Sequence changes in a minibinder against CbiT

The target was the CbiT subunit of precorrin-6y C5,15-methyltransferase from Bacillota.

Target sequence: MVVKILRWIKDEEFIRGNIPMTKFEARIITIGMLEIEKGDVFLDIGGGTGSISIEASLQGAKTYVIEKEDEGIDLIRKNSERFNIEDIEIIKNIAPLGIDNIHYFNKCFIGGSSKRLEEIVRTITDKIAPDGILVANFITLNNLTKFQSLLKQNGYRNIETRLIQASIVDEKTGLLKAQNPIFIVRGIKG

Starting design, a 64-residue minibinder: MNDAQKALALIRSGNNPTRTEIKRAFRKADQAFKDGEVSMDQIITLTKAARVFLKEHADQIDED

Modelled complex:
């Protein structure tokens, strides 16, 4: 059965296990800031549950995912099957390792920030297509400012930073359940 | 010649193209790739050459 591209996938439709997942609002904004188009080749670093990759694939991108954890790889496969996604290729590795296996990409997302962020950005920068778009999400100011500096140092232009915070009303109590704020940063490689 | 072949020829021409000219040629080739007129092998080859060129000319300011 083919999943129609008429709607975004809600968080509860994904199989999550113990893996953190980019929430609905941030996921939509992330895909929008990536400017995913049909025919794009998208690299998802630190794929987690696969939610970003699955949404990019529904927009028509060919997707590569680098994921180090077996649990994450299993979730990406299960969620891909659930939504009939056939154009995600999973590379089990610890980024920046595995990026060299991908010969072309013009869109890239870093969701699993690590101690190796500088090495990852430099490796992406050496391979990303001209005018390619790099997006990353962060929950800490230290990682945010580090990534912003790396974008500038590595020749990215049109650097844009958003802070997203969403709250959901609990329908039984009427109380707000706030989600943790998340920074979304985009750069275009010139 | 398709747009990828044209872009690669521009990079290799010895006519000293600007960064802006290379980026414009690449955008045409990328659109042709999405339209199915440029092969994966062609866009890979072009991308490698463009990255080398743009890195070698990193001090040049992009022009409109």
């Amino acid at each position: 059965m083919v999943v129609k591209i008429l709607r975004w996938i809600k968080d509860e439709e994904f199989i999550r296990g113990n893996i953190p997942m980019t929430k609905f609002e941030a996921r939509i904004i992330t895909i929008g800031m990536l400017e995913i188009e049909k025919g794009d080749v998208f690299l998802d670093i630190g794929g987690g549950t696969g939610s970003i990759s699955i949404e990019a694939s529904l927009q028509g991108a060919k997707t590569y995912v680098i994921e180090k954890e077996d649990e994450g790889i299993d979730l990406i496969r299960k969620n891909s099957e659930r939504f009939n996604i056939e154009d995600i290729e999973i590379i089990k590795n610890i980024a920046p390792l595995g990026i060299d296996n991908i010969h072309y990409f013009n869109k890239c997302f870093i969701g699993g920030s690590s101690k190796r962020l500088e090495e990852i950005v430099r490796t992406i920068t050496d391979k990303i297509a001209p005018d390619g778009i790099l997006v990353a999400n962060f929950i800490t100011l230290n990682n945010l400012t580090k990534f912003q500096s790396l974008l500038k140092q590595n020749g990215y232009r049109n650097i844009e930073t958003r802070l997203i915070q969403a709250s959901i009303v609990d329908e039984k109590t009427g109380l707000l359940k706030a989600q943790n704020p998340i920074f979304i940063v985009r750069g275009i490689k010139g | 010649m398709n747009d990828a072949q044209k872009a690669l020829a521009l990079i290799r021409s010895g006519n000293n193209p600007t960064r802006t000219e290379i980026k414009r040629a690449f955008r045409k080739a990328d659109q042709a790739f999405k339209d199915g007129e440029v092969s994966m092998d062609q866009i890979i080859t072009l991308t490698k050459a463009a990255r080398v060129f743009l890195k070698e000319h990193a001090d040049q300011i992009d022009e409109d």

All structures and binding outcomes described here were predictions, with no experimental measurements behind them.

The first variant changed R to M at position 51, in the binder's third helix, and predicted affinity decreased sharply. R51 had sat close to the like-charged K189 of the target. Methionine removed that charge, yet the model could no longer place the binder with confidence, suggesting that relieving the repulsion was not enough.

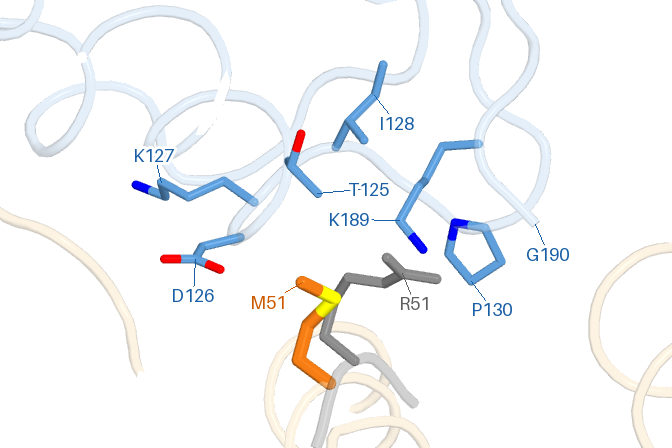
R to M at position 51, laid onto the earlier design's pose, with the old side chain gray, the new one orange and target residues, including I128 and K189, blue. These views use one predicted model apiece and draw its polar contacts as dashes; the text counts only contacts that most of the models share.

Changing R to K at position 19, in the second helix, made the binder less likely to bind than the starting design, by the model. R19 had only grazed target G190, and the shorter lysine made no consistent contact. So marginal a contact did not clearly explain the loss.

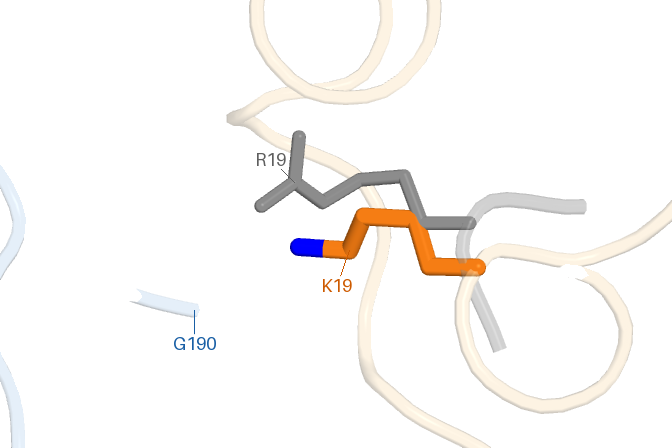
R to K at position 19, shown with target G190.

A to Y at position 50 was combined with R to L at position 51, and predicted affinity fell far below that of the start. In the third helix, A50 had brushed target P130 while R51 lay near target K189. No reliable binding arrangement emerged. Tyrosine may have been too bulky, or leucine unsuited to a polar site, but the effects were not separated.

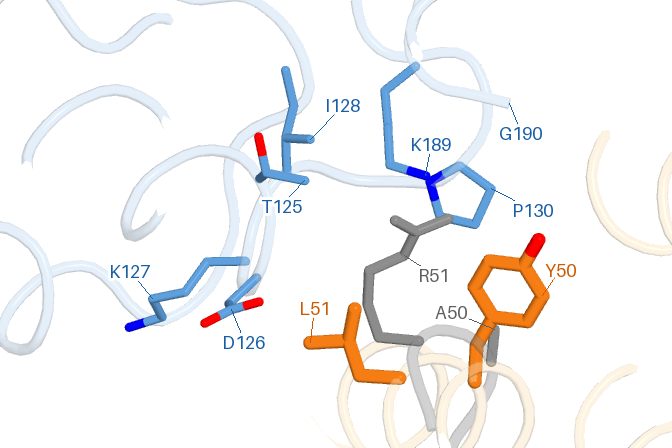
A to Y at position 50 and R to L at position 51, laid onto the earlier pose, with target I128, P130 and K189.

With K to N at position 34, in the second helix, the model rated the binder much less likely to bind. K34 had formed salt bridges with target E37 and D40 and rested against G39 in the same loop. The variant's placement was uncertain, plausibly because a short, neutral amide could not replace those charge pairs.

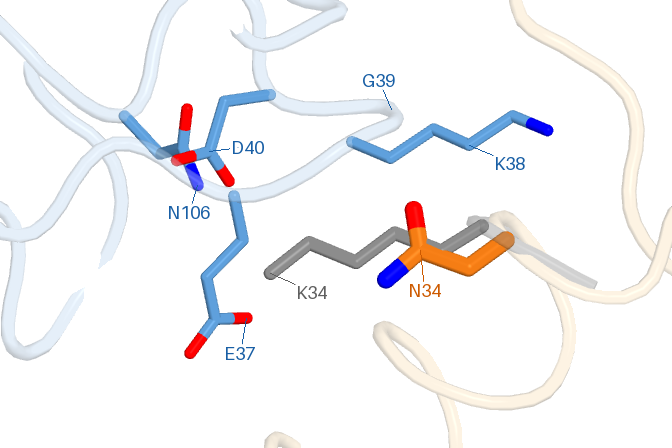
K to N at position 34, laid onto the earlier pose, with target E37, G39 and D40.

The change of R to N at position 51 greatly increased predicted affinity. Where arginine had faced a like charge, asparagine formed hydrogen bonds with target K189 and the backbone of target I128. Binder T47 also gained packing against target A129, while binder K23 lost its contact with target G190. Since methionine had also removed the charge and fared badly, the benefit probably depended on the compact amide's hydrogen bonds. This variant became the best design so far, and N51 was carried forward.

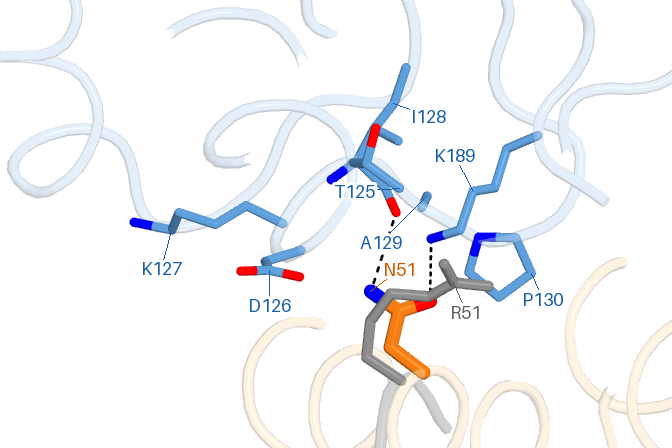
R to N at position 51, shown with target I128, A129, P130 and K189.

On that background, K to Y at position 23 and F to I at position 33 together caused a large decrease in predicted affinity. Both positions lay in the second helix. K23 had formed a salt bridge with target D131, despite the nearby positive charge of target R157, and F33 had packed against target Y104. The model found no dependable pose, and the loss of either the charge or the aromatic ring could have been responsible.

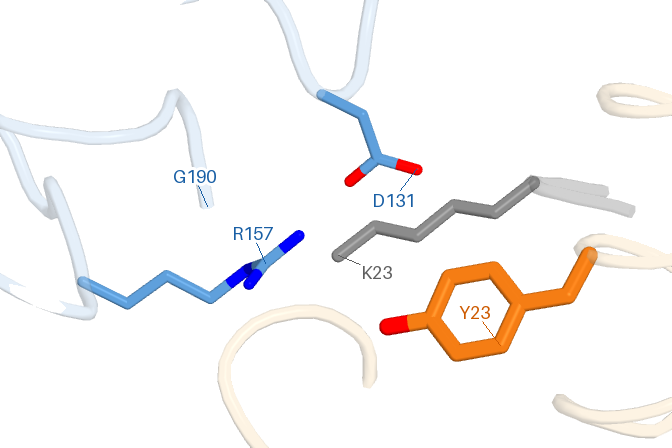
K to Y at position 23, laid onto the earlier pose, with target D131, R157 and G190.

A variant carrying K to R at position 23 and F to P at position 26 was far less likely to bind, by the model. K23 had paired with target D131, and F26 had covered target A129 and P130; the new contacts could not be assigned with confidence. Arginine preserved the charge, whereas proline removed the aromatic surface and could have distorted the second helix. Proline was thus the likelier cause, although it was not tested alone.

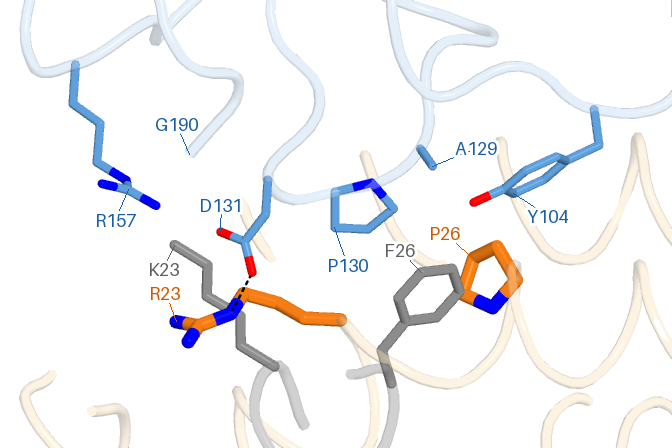
K to R at position 23 and F to P at position 26, shown with target A129, P130, D131 and R157.

Predicted affinity decreased with K to R at position 34. Arginine kept the salt bridge to target E37 and the packing against target G39, but gave up lysine's contacts with target D40. The bridge between binder K23 and target D131 also disappeared. Positive charge alone therefore seemed insufficient, and lysine's shape probably fitted this acidic loop better.

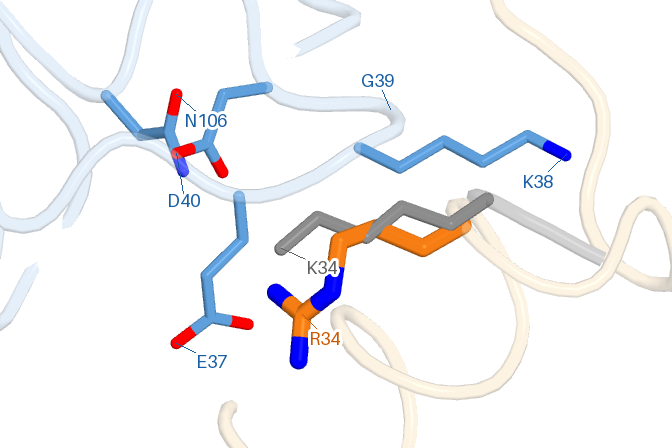
K to R at position 34, shown with target E37, G39 and D40.

Pairing I to W at position 43 with T to V at position 47 lowered predicted affinity steeply. Both original residues, in the third helix, had lain against target Y104, with T47 also reaching target A129. The variant could not be docked convincingly. Tryptophan added considerable bulk and valine removed a hydroxyl group, and either might have disturbed the fit.

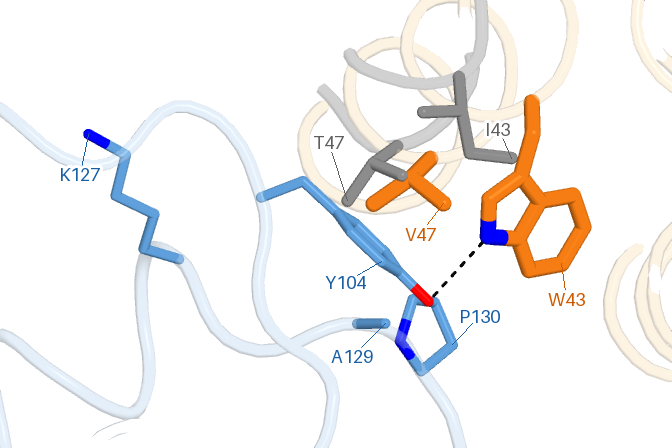
I to W at position 43 and T to V at position 47, shown with target Y104 and A129.

The single change of I to F at position 43 left the binder less likely to bind, by the model. Phenylalanine still packed against target Y104, but that tyrosine lost its hydrogen bond with binder D30 and its packing with binder F33. The larger ring appeared to keep its own contact at the expense of its neighbours.

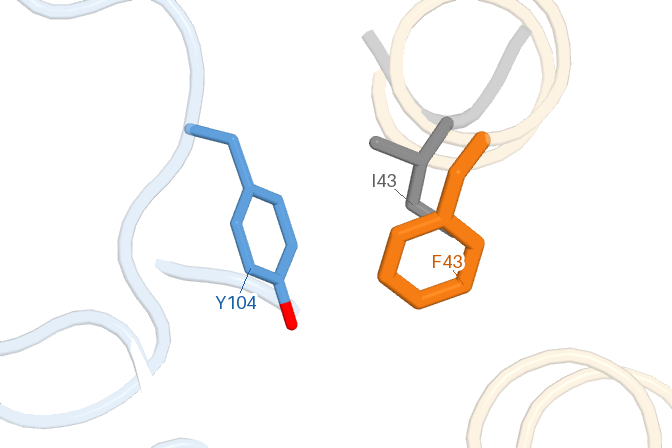
I to F at position 43, shown with target Y104.

A large decrease in predicted affinity followed I to E at position 43. Isoleucine had offered a nonpolar surface to target Y104, and with glutamate the model did not settle on a binding mode. The cost of partly burying a carboxylate against the ring was a plausible reason.

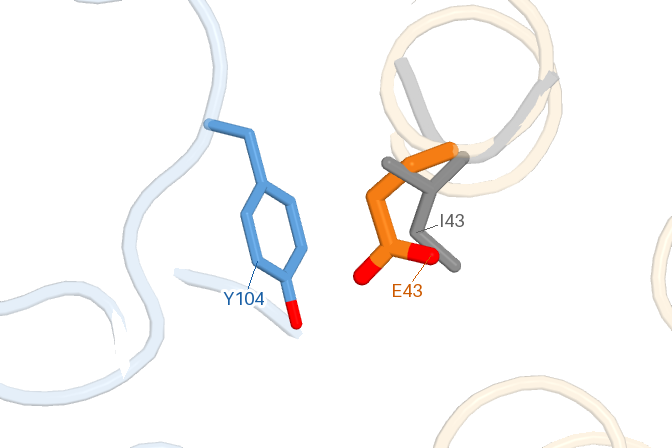
I to E at position 43, laid onto the earlier pose, with target Y104.

When I to F at position 43 was joined by I to M at position 44, predicted affinity dropped far below that of the best design so far. The new residues still met target Y104 and H103, respectively, and binder N51 gained packing against target P130, but binder D30 again lost its hydrogen bond to Y104. The decrease was larger than with phenylalanine alone, suggesting an added cost from methionine that the contacts did not explain.

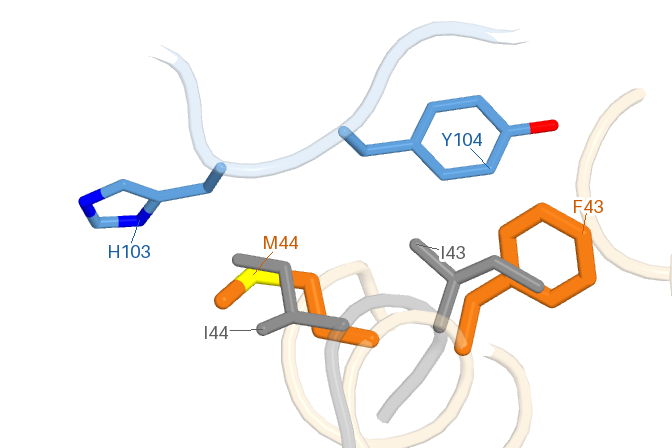
I to F at position 43 and I to M at position 44, shown with target H103 and Y104.

Changing F to Y at position 26 left predicted affinity essentially unchanged. Tyrosine covered target A129 and P130 as phenylalanine had, while binder R27 came near the like-charged target R157. The added hydroxyl seemed to be tolerated without benefit, and F26 was retained.

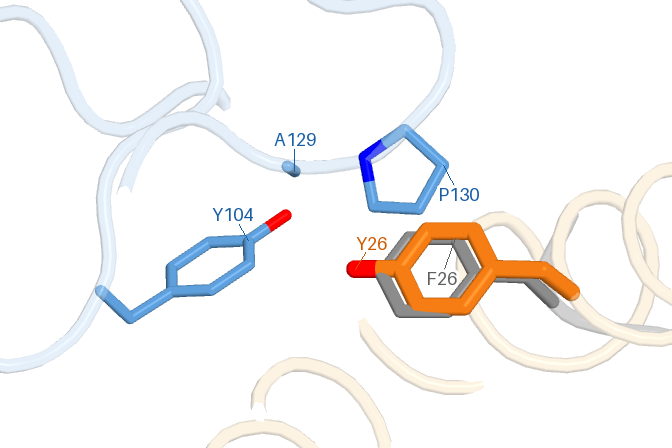
F to Y at position 26, shown with target Y104, A129 and P130.

The model judged a variant with K to T at position 23 and K to H at position 34 much less likely to bind. T23 only skimmed target D131, with which lysine had formed a salt bridge. H34 stayed against target G39 and hydrogen bonded to target D40, but the salt bridges to that loop were gone. Elsewhere, binder R27 approached target R157, and binder N51 gained a hydrogen bond to the backbone of target K127. The new hydrogen bonds apparently did not offset the lost charge pairs, though each change's share was unknown.

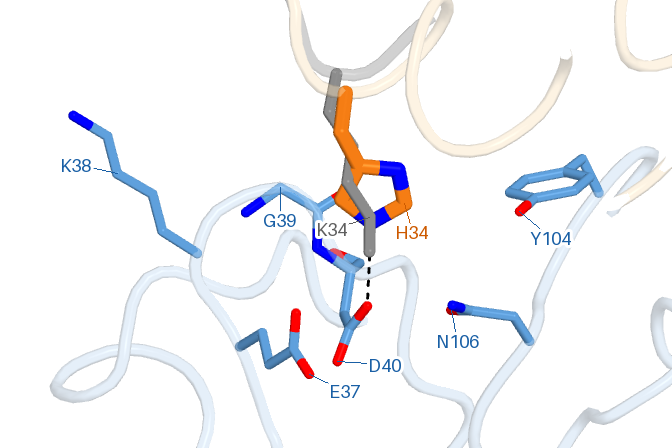
K to H at position 34, shown with target E37, G39 and D40.

D to Q at position 30 and Q to R at position 31, both in the second helix, together increased predicted affinity by a large margin. Q30 hydrogen bonded to target Y104 just as D30 had, and position 31 made no lasting contact before or after, so these contacts did not explain the gain. The pair made the binder more positive, which might have suited the acidic loop holding target E37 and D40. Neither change could be credited alone, and both were carried forward in the new best design so far.

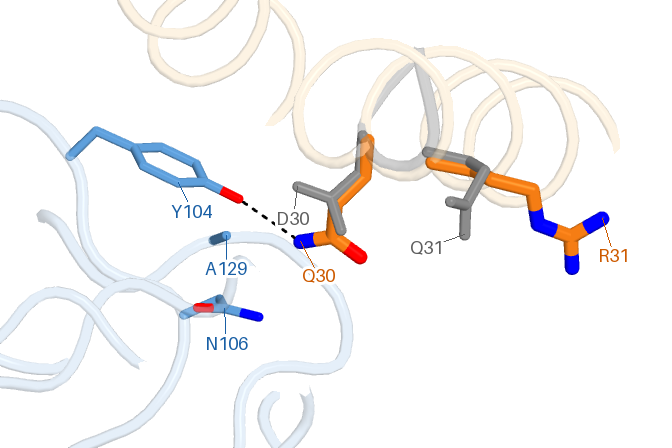
D to Q at position 30 and Q to R at position 31, shown with target Y104, N106 and A129.

In that design, T to K at position 47 sharply decreased predicted affinity. Lysine preserved threonine's packing against target Y104 and A129 and added hydrogen bonds to the backbones of target H103 and K127. The contacts alone gave no reason for the loss, although confining a long, charged side chain may have cost more than those bonds returned. T47 was kept.

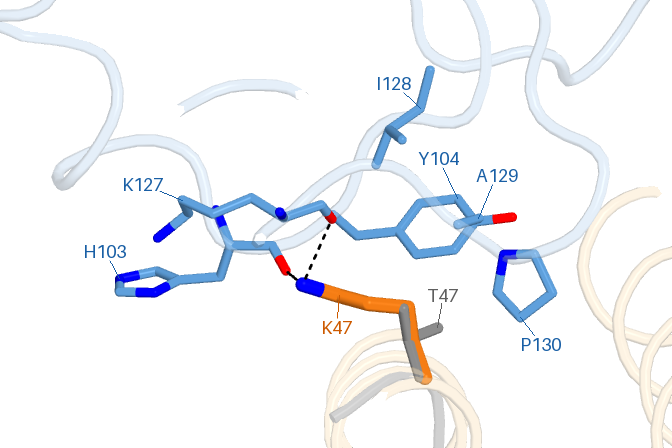
T to K at position 47, shown with target H103, Y104, K127 and A129.

The best design overall combined D to Q at position 30, Q to R at position 31 and R to N at position 51. By the model, it was far more likely to bind than the starting design, and its interface was predicted with confidence.

Final design: MNDAQKALALIRSGNNPTRTEIKRAFRKAQRAFKDGEVSMDQIITLTKAANVFLKEHADQIDED

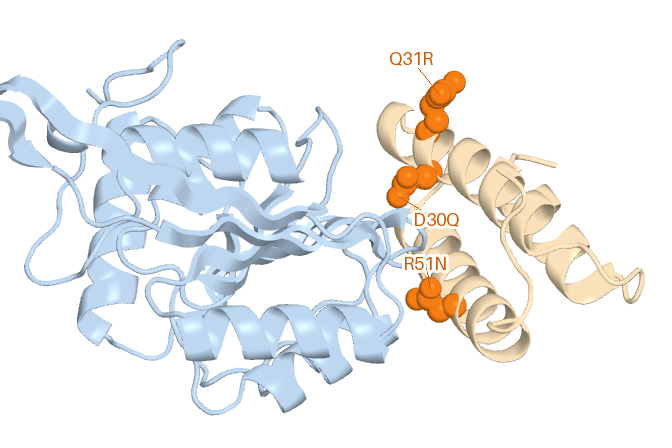
The whole final complex, with the target pale blue, the binder pale orange and the side chains that differ from the start as orange spheres.

Taken together, the predictions favored a binder whose second and third helices fitted closely around target Y104, with a hydrogen bond from Q30 and packing from aromatic F33, branched I43 and small T47. Binder F33 also reached target V41. An aromatic ring at position 26, either F or Y, covered target A129 and P130, while nonpolar binder residues I44 and L54 met target H103 and P130, respectively. Around this patch, the model preferred lysine at position 34 for target E37 and D40, and a compact amide, asparagine, at position 51 for target K189 and the I128 backbone. Positively charged binder K23 and R27 paired with target D131, although position 23 was never changed alone, and R27, like L54, was never varied. Q30 and R31 were favored as a pair.

The predictions argued against bulky or acidic residues at position 43, lysine at position 47, arginine or methionine at position 51, and even a conservative replacement of binder K34. Proline within the second helix was probably also unfavorable. Added contacts did not reliably raise predicted affinity, and the model generally favored designs that preserved both the fit around target Y104 and the salt bridges flanking it.